Side-chain replacements in a nanobody against a dTTP/UTP pyrophosphatase

The surface this nanobody covers on the Lachnospiraceae dTTP/UTP pyrophosphatase is made of two loops, a short stretch of strand and the neighbouring helices. It offers exposed backbone, a hydrophobic patch and several acidic side chains. All structures and effects described here come from computer prediction, not from measurement.

The target sequence is: MIDQQDVLVLASQSPRRRELLSRVGIAFRVTPSTVEERITKTAPDEVVRELSFQKAEDVASKEPEGVWVLGADTVVALAGKILGKPADAEEAKDMLRQLSGRSHSVYTGVTLYRRMDGKTTAETFSEETKVTFYPMTEDEICRYVDSGDPMDKAGAYGIQGPAAAFIQCIEGDYNNVVGLPVAAVYQRWKEILRHGK

The starting binder is: EVQLVESGGGLVQPGGSLRLSCAASGFSFSVSYMSWVRQAPGKGLEWIGQISVLDSAYYNPSLKSLVTISRDNSKNTLYLQMNSLRAEDTATYYCARNFRGTPAGSIDALDYWGQGTTVTVSS

Predicted complex (target, then binder):
Amino acid sequence: MIDQQDVLVLASQSPRRRELLSRVGIAFRVTPSTVEERITKTAPDEVVRELSFQKAEDVASKEPEGVWVLGADTVVALAGKILGKPADAEEAKDMLRQLSGRSHSVYTGVTLYRRMDGKTTAETFSEETKVTFYPMTEDEICRYVDSGDPMDKAGAYGIQGPAAAFIQCIEGDYNNVVGLPVAAVYQRWKEILRHGK
Amino acid sequence: EVQLVESGGGLVQPGGSLRLSCAASGFSFSVSYMSWVRQAPGKGLEWIGQISVLDSAYYNPSLKSLVTISRDNSKNTLYLQMNSLRAEDTATYYCARNFRGTPAGSIDALDYWGQGTTVTVSS
């Protein structure tokens, strides 16, 4: 476990990200970002890096100097195209039909950001996890969409919910698909605490 | 620089049809969600619908019978086809980019907007 002398500020309201940080024993508090997302990149890994930085920078501007802020952003990408949250049940079904029997990638961008003495220190990275679905029947898709689980999730699924039955395998960090590559975050935070102060 | 330029507005009689265009530049059009929004005189913004990165269109249920959204990725152009127009369809019509897709009725995720084109439906 990391020495708890410093408290990380999480720039996210995500319950999943809060749970993941708690699970690995990182001390944190939440200050949600209110920045309007400004996306200038196209490639999924670049987009999540860009958005994670914007969120961390926004919150850091509202926090005292010397505080470390964690920003994060997660996207689901099929053949290089970022899938959003479904507008309705029909779009959720369409997304699931496209993911069925195929592989896609989940990207999370992470930024650790601090301002101190008029200087900014930022470390930004992305993690990619490849997810492969079994073929799904129309009935399975309809039942899953009827559960409501897809409706607030990018790509119309959550790995922690009923969609687990359709995931054949993953290549990479499972927690990245949940919402945060918390092992990579822990390793970077551990290094920051060892070298800080 | 992201630019969205609507055209094709004008005067139309009740029951008529009109196709609006939105020329896009400064970003990768085919990998972006695109939306249409309108604002009637003295009213708030009303989300019309969106087209996804998979080229499927999804609509405000109250407007679904009136409109069709499509795009031509080779021309970087978004379209709104409107049919059986009524006086209450008089509005300024905007195209907008939405990177992540938006649940129906949400306009808060629209990061770039065009200047709008005005449609007037009157006898």

Residues are numbered sequentially along each chain, not by an antibody scheme. At the start, the binder's first binding loop, CDR1, rests against target Thr42, Lys81 and Gly84, while CDR2 extends from target Lys81 to the helix bearing Glu91 and Asp94. CDR3 reaches the target's hydrophobic Ile39, Val47 and Ile82 and its acidic Glu37 and Asp73. Each mutant is built on and compared with the running best, initially this starting design.

Bearing phenylalanine in place of Ser32, the binder is predicted to bind the target much more strongly. The serine, in CDR1, has no steady contact, whereas the ring packs against target Ile39 and Thr42, so the gain probably comes from burying nonpolar surface that serine cannot reach. Elsewhere, binder Ser56 gains a hydrogen bond to target Asp94 and binder Phe99 meets target Glu37, while binder Ser28 and Tyr33 lose contacts. This mutant becomes the running best.

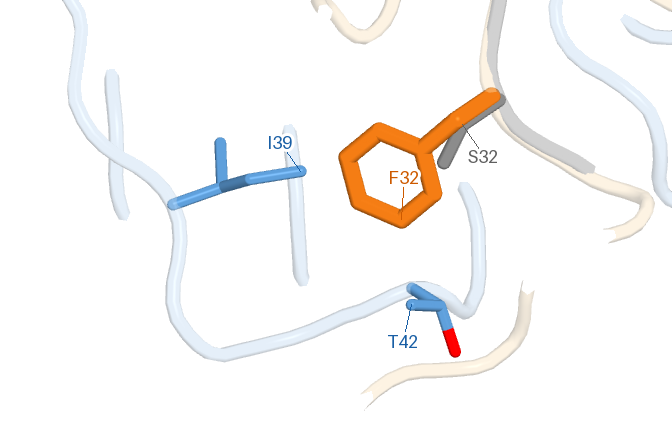
Phenylalanine (orange) in place of Ser32 (gray), with target Ile39 and Thr42 in blue. Dashes in these pictures mark polar contacts in a single prediction; the text follows the consensus of the predictions, so the two can differ.

With glycine introduced in place of Ser28, the predicted affinity falls sharply. This CDR1 serine has no steady partner in the running best, and the mutant cannot be placed reliably on the target, so the contacts do not explain the loss. Glycine's extra backbone freedom may loosen the loop. Ser28 stays.

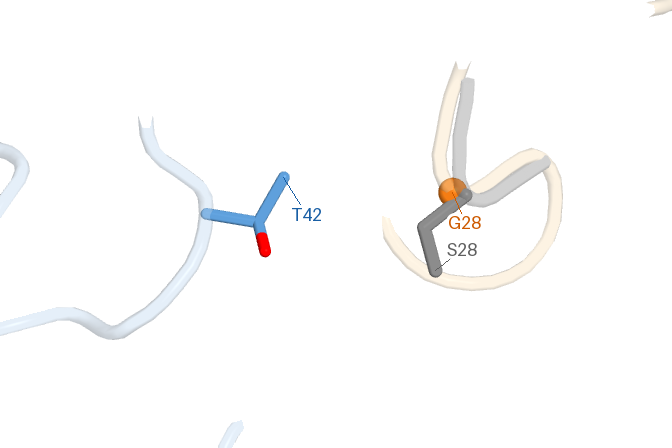
Glycine in place of Ser28, laid onto the earlier design's pose, with target Thr42.

In the mutant with isoleucine in place of Leu54, the modelled association is far weaker than in the running best. The CDR2 leucine lies against target Leu83, Met95 and Gln98, and with isoleucine no dependable binding arrangement emerges. The two are equal in size, but isoleucine branches next to the backbone, which suggests that shape matters here as well as hydrophobicity. Leucine is kept.

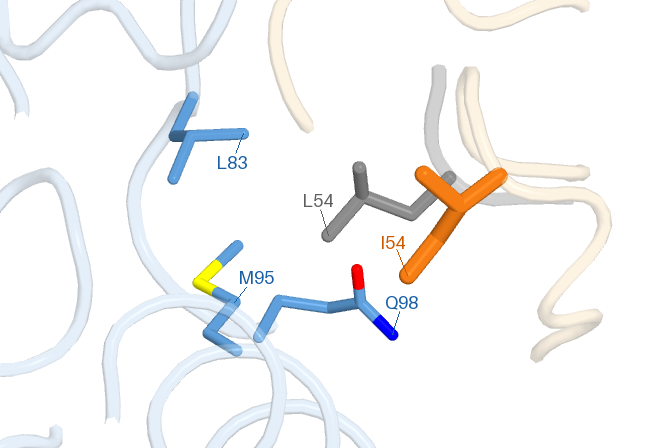
Isoleucine in place of Leu54, laid onto the earlier design's pose, with target Leu83, Met95 and Gln98.

Carrying asparagine in place of Arg100, the binder is expected to bind far worse than the running best. The arginine, in CDR3, forms salt bridges with target Glu37 and Asp73, while the mutant's position on the target is uncertain. Asparagine can form hydrogen bonds, but it is short and neutral, and presumably cannot stand in for a positive charge between two carboxylates. The replacement is dropped.

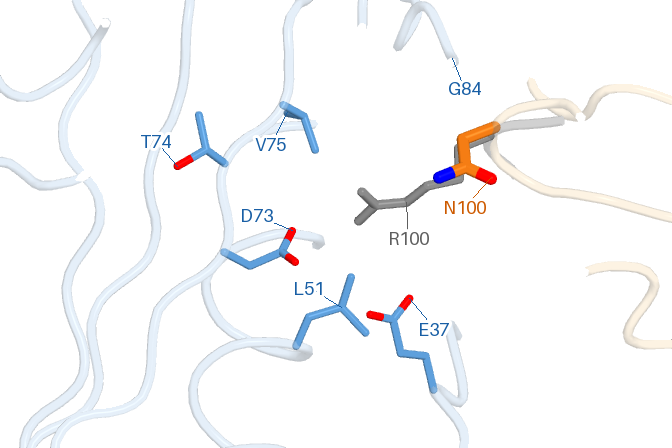
Asparagine in place of Arg100, with target residues including Glu37, Leu51 and Asp73.

Carrying alanine in place of Arg100, the binder forms a predicted interaction that is much weaker than that of the running best. A methyl group cannot make either salt bridge, and again no trustworthy complex results. Since a polar and a nonpolar replacement fare alike, the likely cause is the loss of arginine's charge and reach. Arg100 remains.

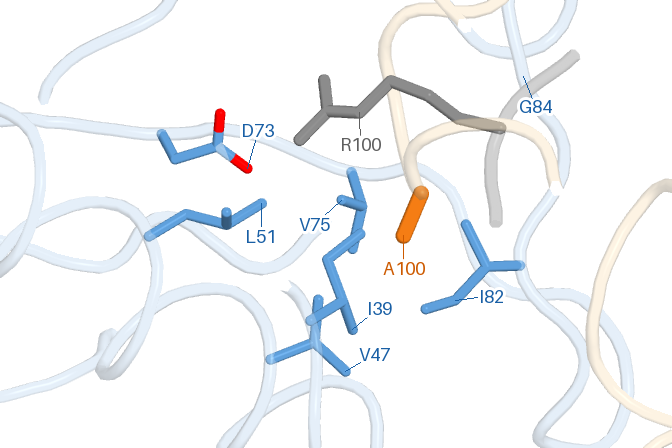
Alanine in place of Arg100, with target residues including Asp73, Val75 and Gly84.

Bearing threonine in place of Val53, the binder is computed to hold the target more strongly. The CDR2 valine leans on target Lys81, whereas threonine hydrogen-bonds to the backbone of target Ile82. Threonine keeps valine's shape but exchanges a methyl for a hydroxyl, which appears to suit the exposed backbone of this loop. Binder Ser28 also gains packing and hydrogen bonds with target Ile39, while binder Phe32, Leu54 and Ser56 lose contact with target Thr42, Gln98 and Asp94, respectively. The running best now carries Phe32 and Thr53.

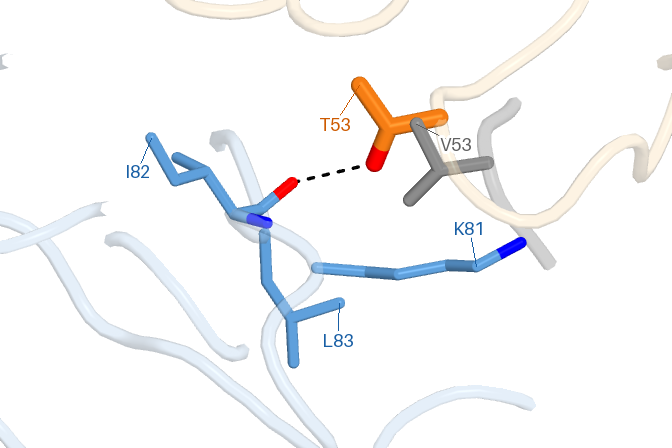
Threonine in place of Val53, with target Lys81, Ile82 and Leu83.

With isoleucine in place of the new Thr53, the computed affinity drops steeply. The hydroxyl that bonds to the backbone of target Ile82 is gone, and the binder has no well-defined placement. Valine also lacks that hydroxyl yet sits against the target, so isoleucine's extra bulk may add to the cost. Threonine is retained.

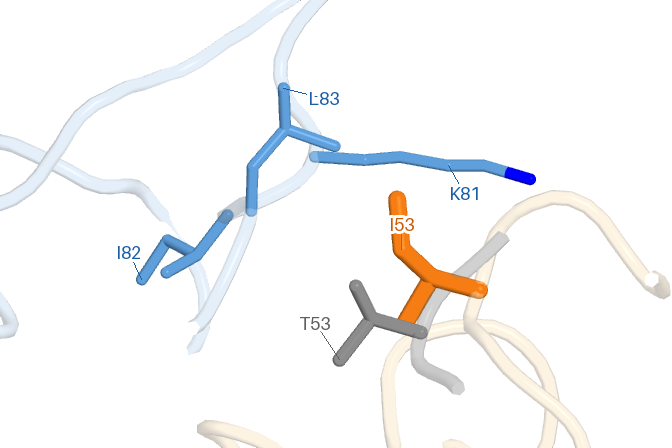
Isoleucine in place of Thr53, with target Lys81, Ile82 and Leu83.

In the mutant with tyrosine in place of Gly101, predicted binding is much weaker than in the running best. This CDR3 glycine only grazes target Lys85, and the mutant's contacts cannot be assigned with confidence. There may be no room for a ring, or the loop may need a backbone conformation that glycine adopts most easily. Glycine stays.

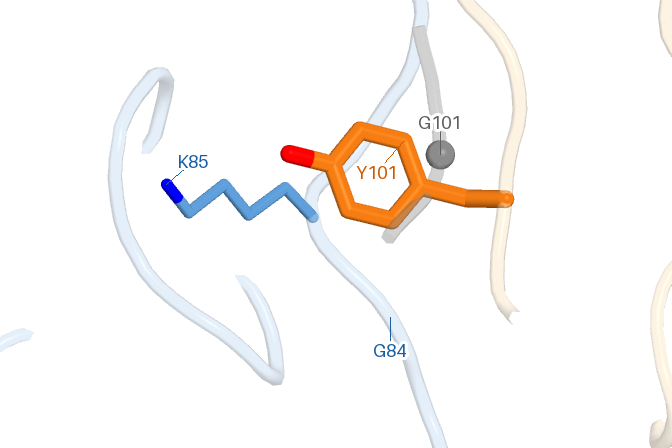
Tyrosine in place of Gly101, with target Gly84 and Lys85.

Carrying glutamate in place of Thr102, the binder is predicted to bind worse than the running best. Both residues, in CDR3, merely brush target Lys85, Pro86 and Ala87, and the new carboxylate forms no salt bridge with the lysine. The contacts leave the decline unexplained, but they show that a nearby opposite charge does not guarantee a pairing. The mutant is set aside.

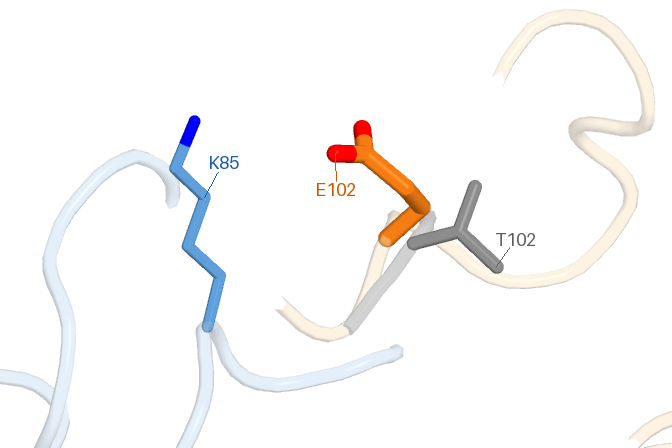
Glutamate in place of Thr102, with target Lys85.

Carrying tyrosine in place of Phe99, the binder forms a modelled interaction far weaker than that of the running best. The CDR3 phenylalanine nestles among target Ile39, Val47, Leu51 and Ile82, whereas the mutant finds no convincing fit. Tyrosine adds only a hydroxyl, but burying that group among hydrocarbon side chains would strip away its water without supplying a partner, a plausible source of the loss. Phe99 is kept.

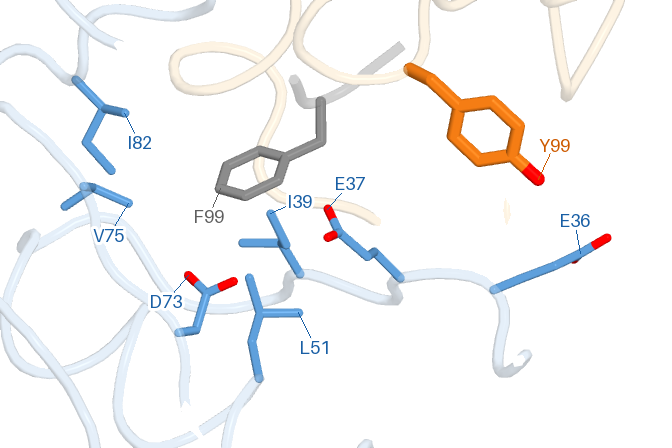
Tyrosine in place of Phe99, with target residues including Glu37, Ile39, Leu51 and Ile82.

Bearing alanine in place of Ser28, the binder is expected to bind with about unchanged strength. In the current running best, the serine packs against target Ile39 and Thr40 and hydrogen-bonds to the backbone of both and of Lys41. Alanine keeps the packing and the backbone-to-backbone bond with Ile39 but loses the other bonds, so the hydroxyl seems to add little. This fits the idea that glycine suffers from flexibility, although that replacement belongs to an earlier background. The running best keeps serine.

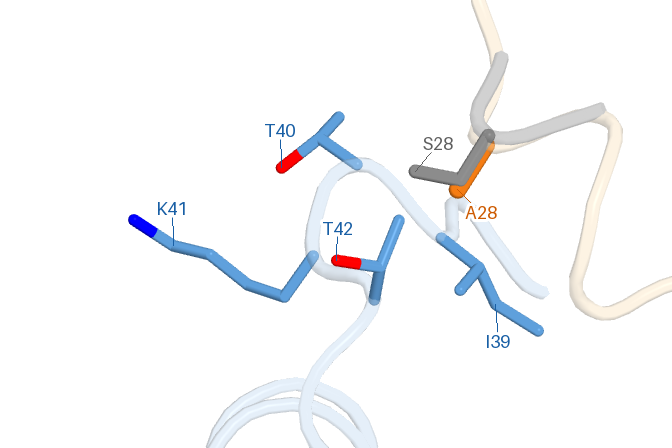
Alanine in place of Ser28, with target Ile39, Thr40, Lys41 and Thr42.

With valine introduced in place of Thr102, the predicted affinity falls. Valine skims target Lys85, Pro86 and Ala87 just as threonine does, so nothing local accounts for the result. Over in CDR1, however, binder Ser28 loses its packing and hydrogen bonds with target Ile39, which may reflect a small shift in how the whole binder sits. Thr102 remains.

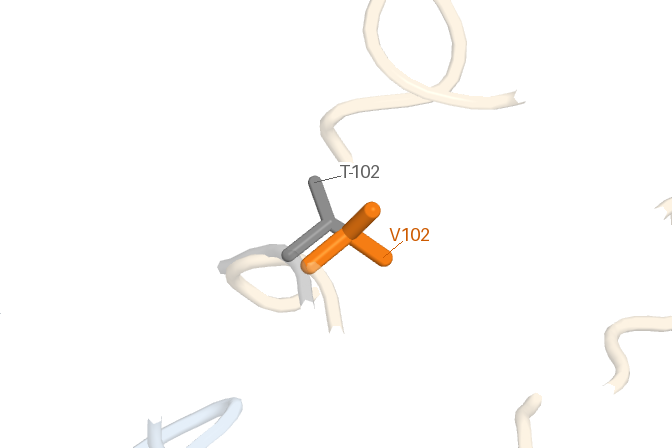
Valine in place of Thr102, with no target residue near enough to be drawn.

In the mutant with aspartate in place of Gly101, the computed association is far weaker than in the running best. Glycine's light touch on target Lys85 gives way to an unreliable placement, even though aspartate could in principle pair with a lysine. Aspartate and tyrosine have little in common, so the difficulty may be having a side chain here at all, directly beside binder Arg100. The replacement is discarded.

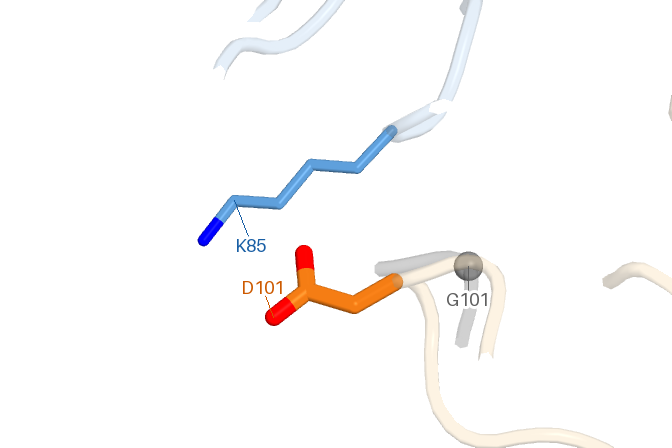
Aspartate in place of Gly101, with target Lys85.

Carrying asparagine in place of Ser52, the binder is predicted to bind far better than the running best. The CDR2 serine scarcely reaches target Glu91, whereas asparagine forms a hydrogen bond with this helix residue. The amide extends farther than the hydroxyl, and probably brings a donor within comfortable range of the carboxylate. Asn52 joins Phe32 and Thr53 in the running best.

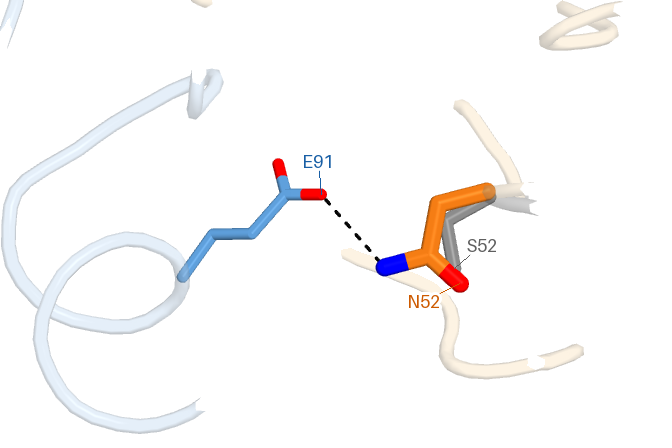
Asparagine in place of Ser52, with target Glu91.

Carrying histidine in place of Tyr58, the binder forms an interaction that is computed to be weaker than that of the running best. The CDR2 tyrosine lies along target Glu90, Glu91 and Asp94 and hydrogen-bonds to Asp94. Histidine preserves that bond and the contacts with both glutamates but no longer packs against Asp94, so its smaller ring may cover the helix less well. Binder Ser28 also loses contacts with target Ile39 and Thr40. Tyrosine stays.

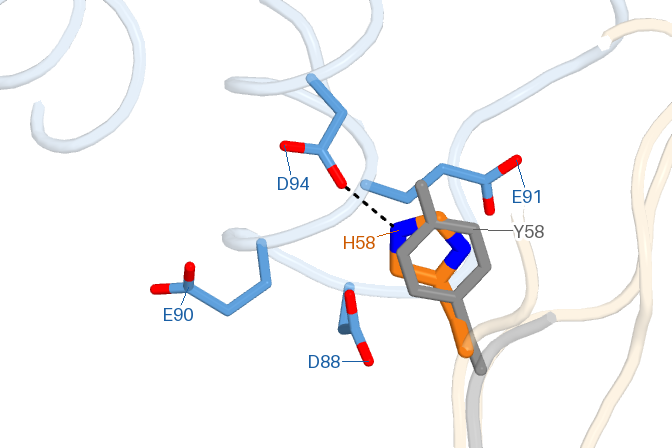
Histidine in place of Tyr58, with target Asp88, Glu90, Glu91 and Asp94.

Bearing tyrosine in place of Phe99, this time alongside Asn52, the binder is predicted to bind less strongly. Phenylalanine contacts target Ile39, Val47, Leu51, Val75 and Ile82, while tyrosine gives up this packing and only grazes target Glu37. The loss is milder than in the earlier background, but it again suggests that the hydrophobic patch accommodates a hydroxyl poorly. Phe99 is retained.

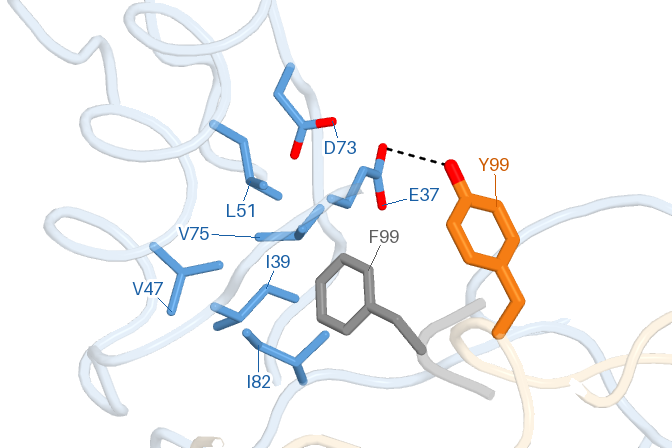
Tyrosine in place of Phe99, with target residues including Glu37, Ile39, Val47, Leu51, Val75 and Ile82.

The best design overall has phenylalanine in place of Ser32, asparagine in place of Ser52 and threonine in place of Val53. Its complex is modelled with confidence, and it is predicted to bind far better than the starting design.

Its sequence is: EVQLVESGGGLVQPGGSLRLSCAASGFSFSVFYMSWVRQAPGKGLEWIGQINTLDSAYYNPSLKSLVTISRDNSKNTLYLQMNSLRAEDTATYYCARNFRGTPAGSIDALDYWGQGTTVTVSS

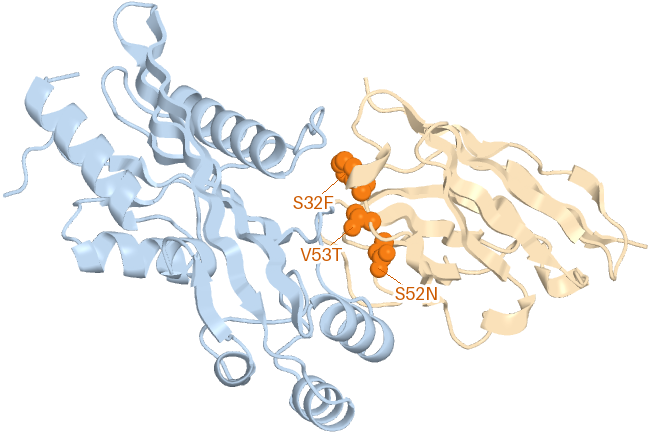
The whole final complex, with the target pale blue, the binder pale orange and the side chains that differ from the start as orange spheres.

Against this target, the predictions favor a CDR3 with phenylalanine at 99 for the hydrophobic patch and arginine at 100 for target Glu37 and Asp73, followed by glycine at 101 and threonine at 102. In CDR1 they favor a nonpolar ring at 32 against target Ile39, and accept serine or alanine at 28. In CDR2 they favor well-placed polar groups, with asparagine at 52 for target Glu91 and threonine at 53 for the backbone of target Ile82, supported by leucine at 54 against target Leu83 and tyrosine at 58 along the acidic helix.

The predictions disfavor a hydroxyl on the binder's ring at 99, a short neutral residue at 100, tyrosine or aspartate at 101, isoleucine at 53 or 54, and glycine at 28. Histidine at 58 and glutamate or valine at 102 carry smaller but clear predicted costs.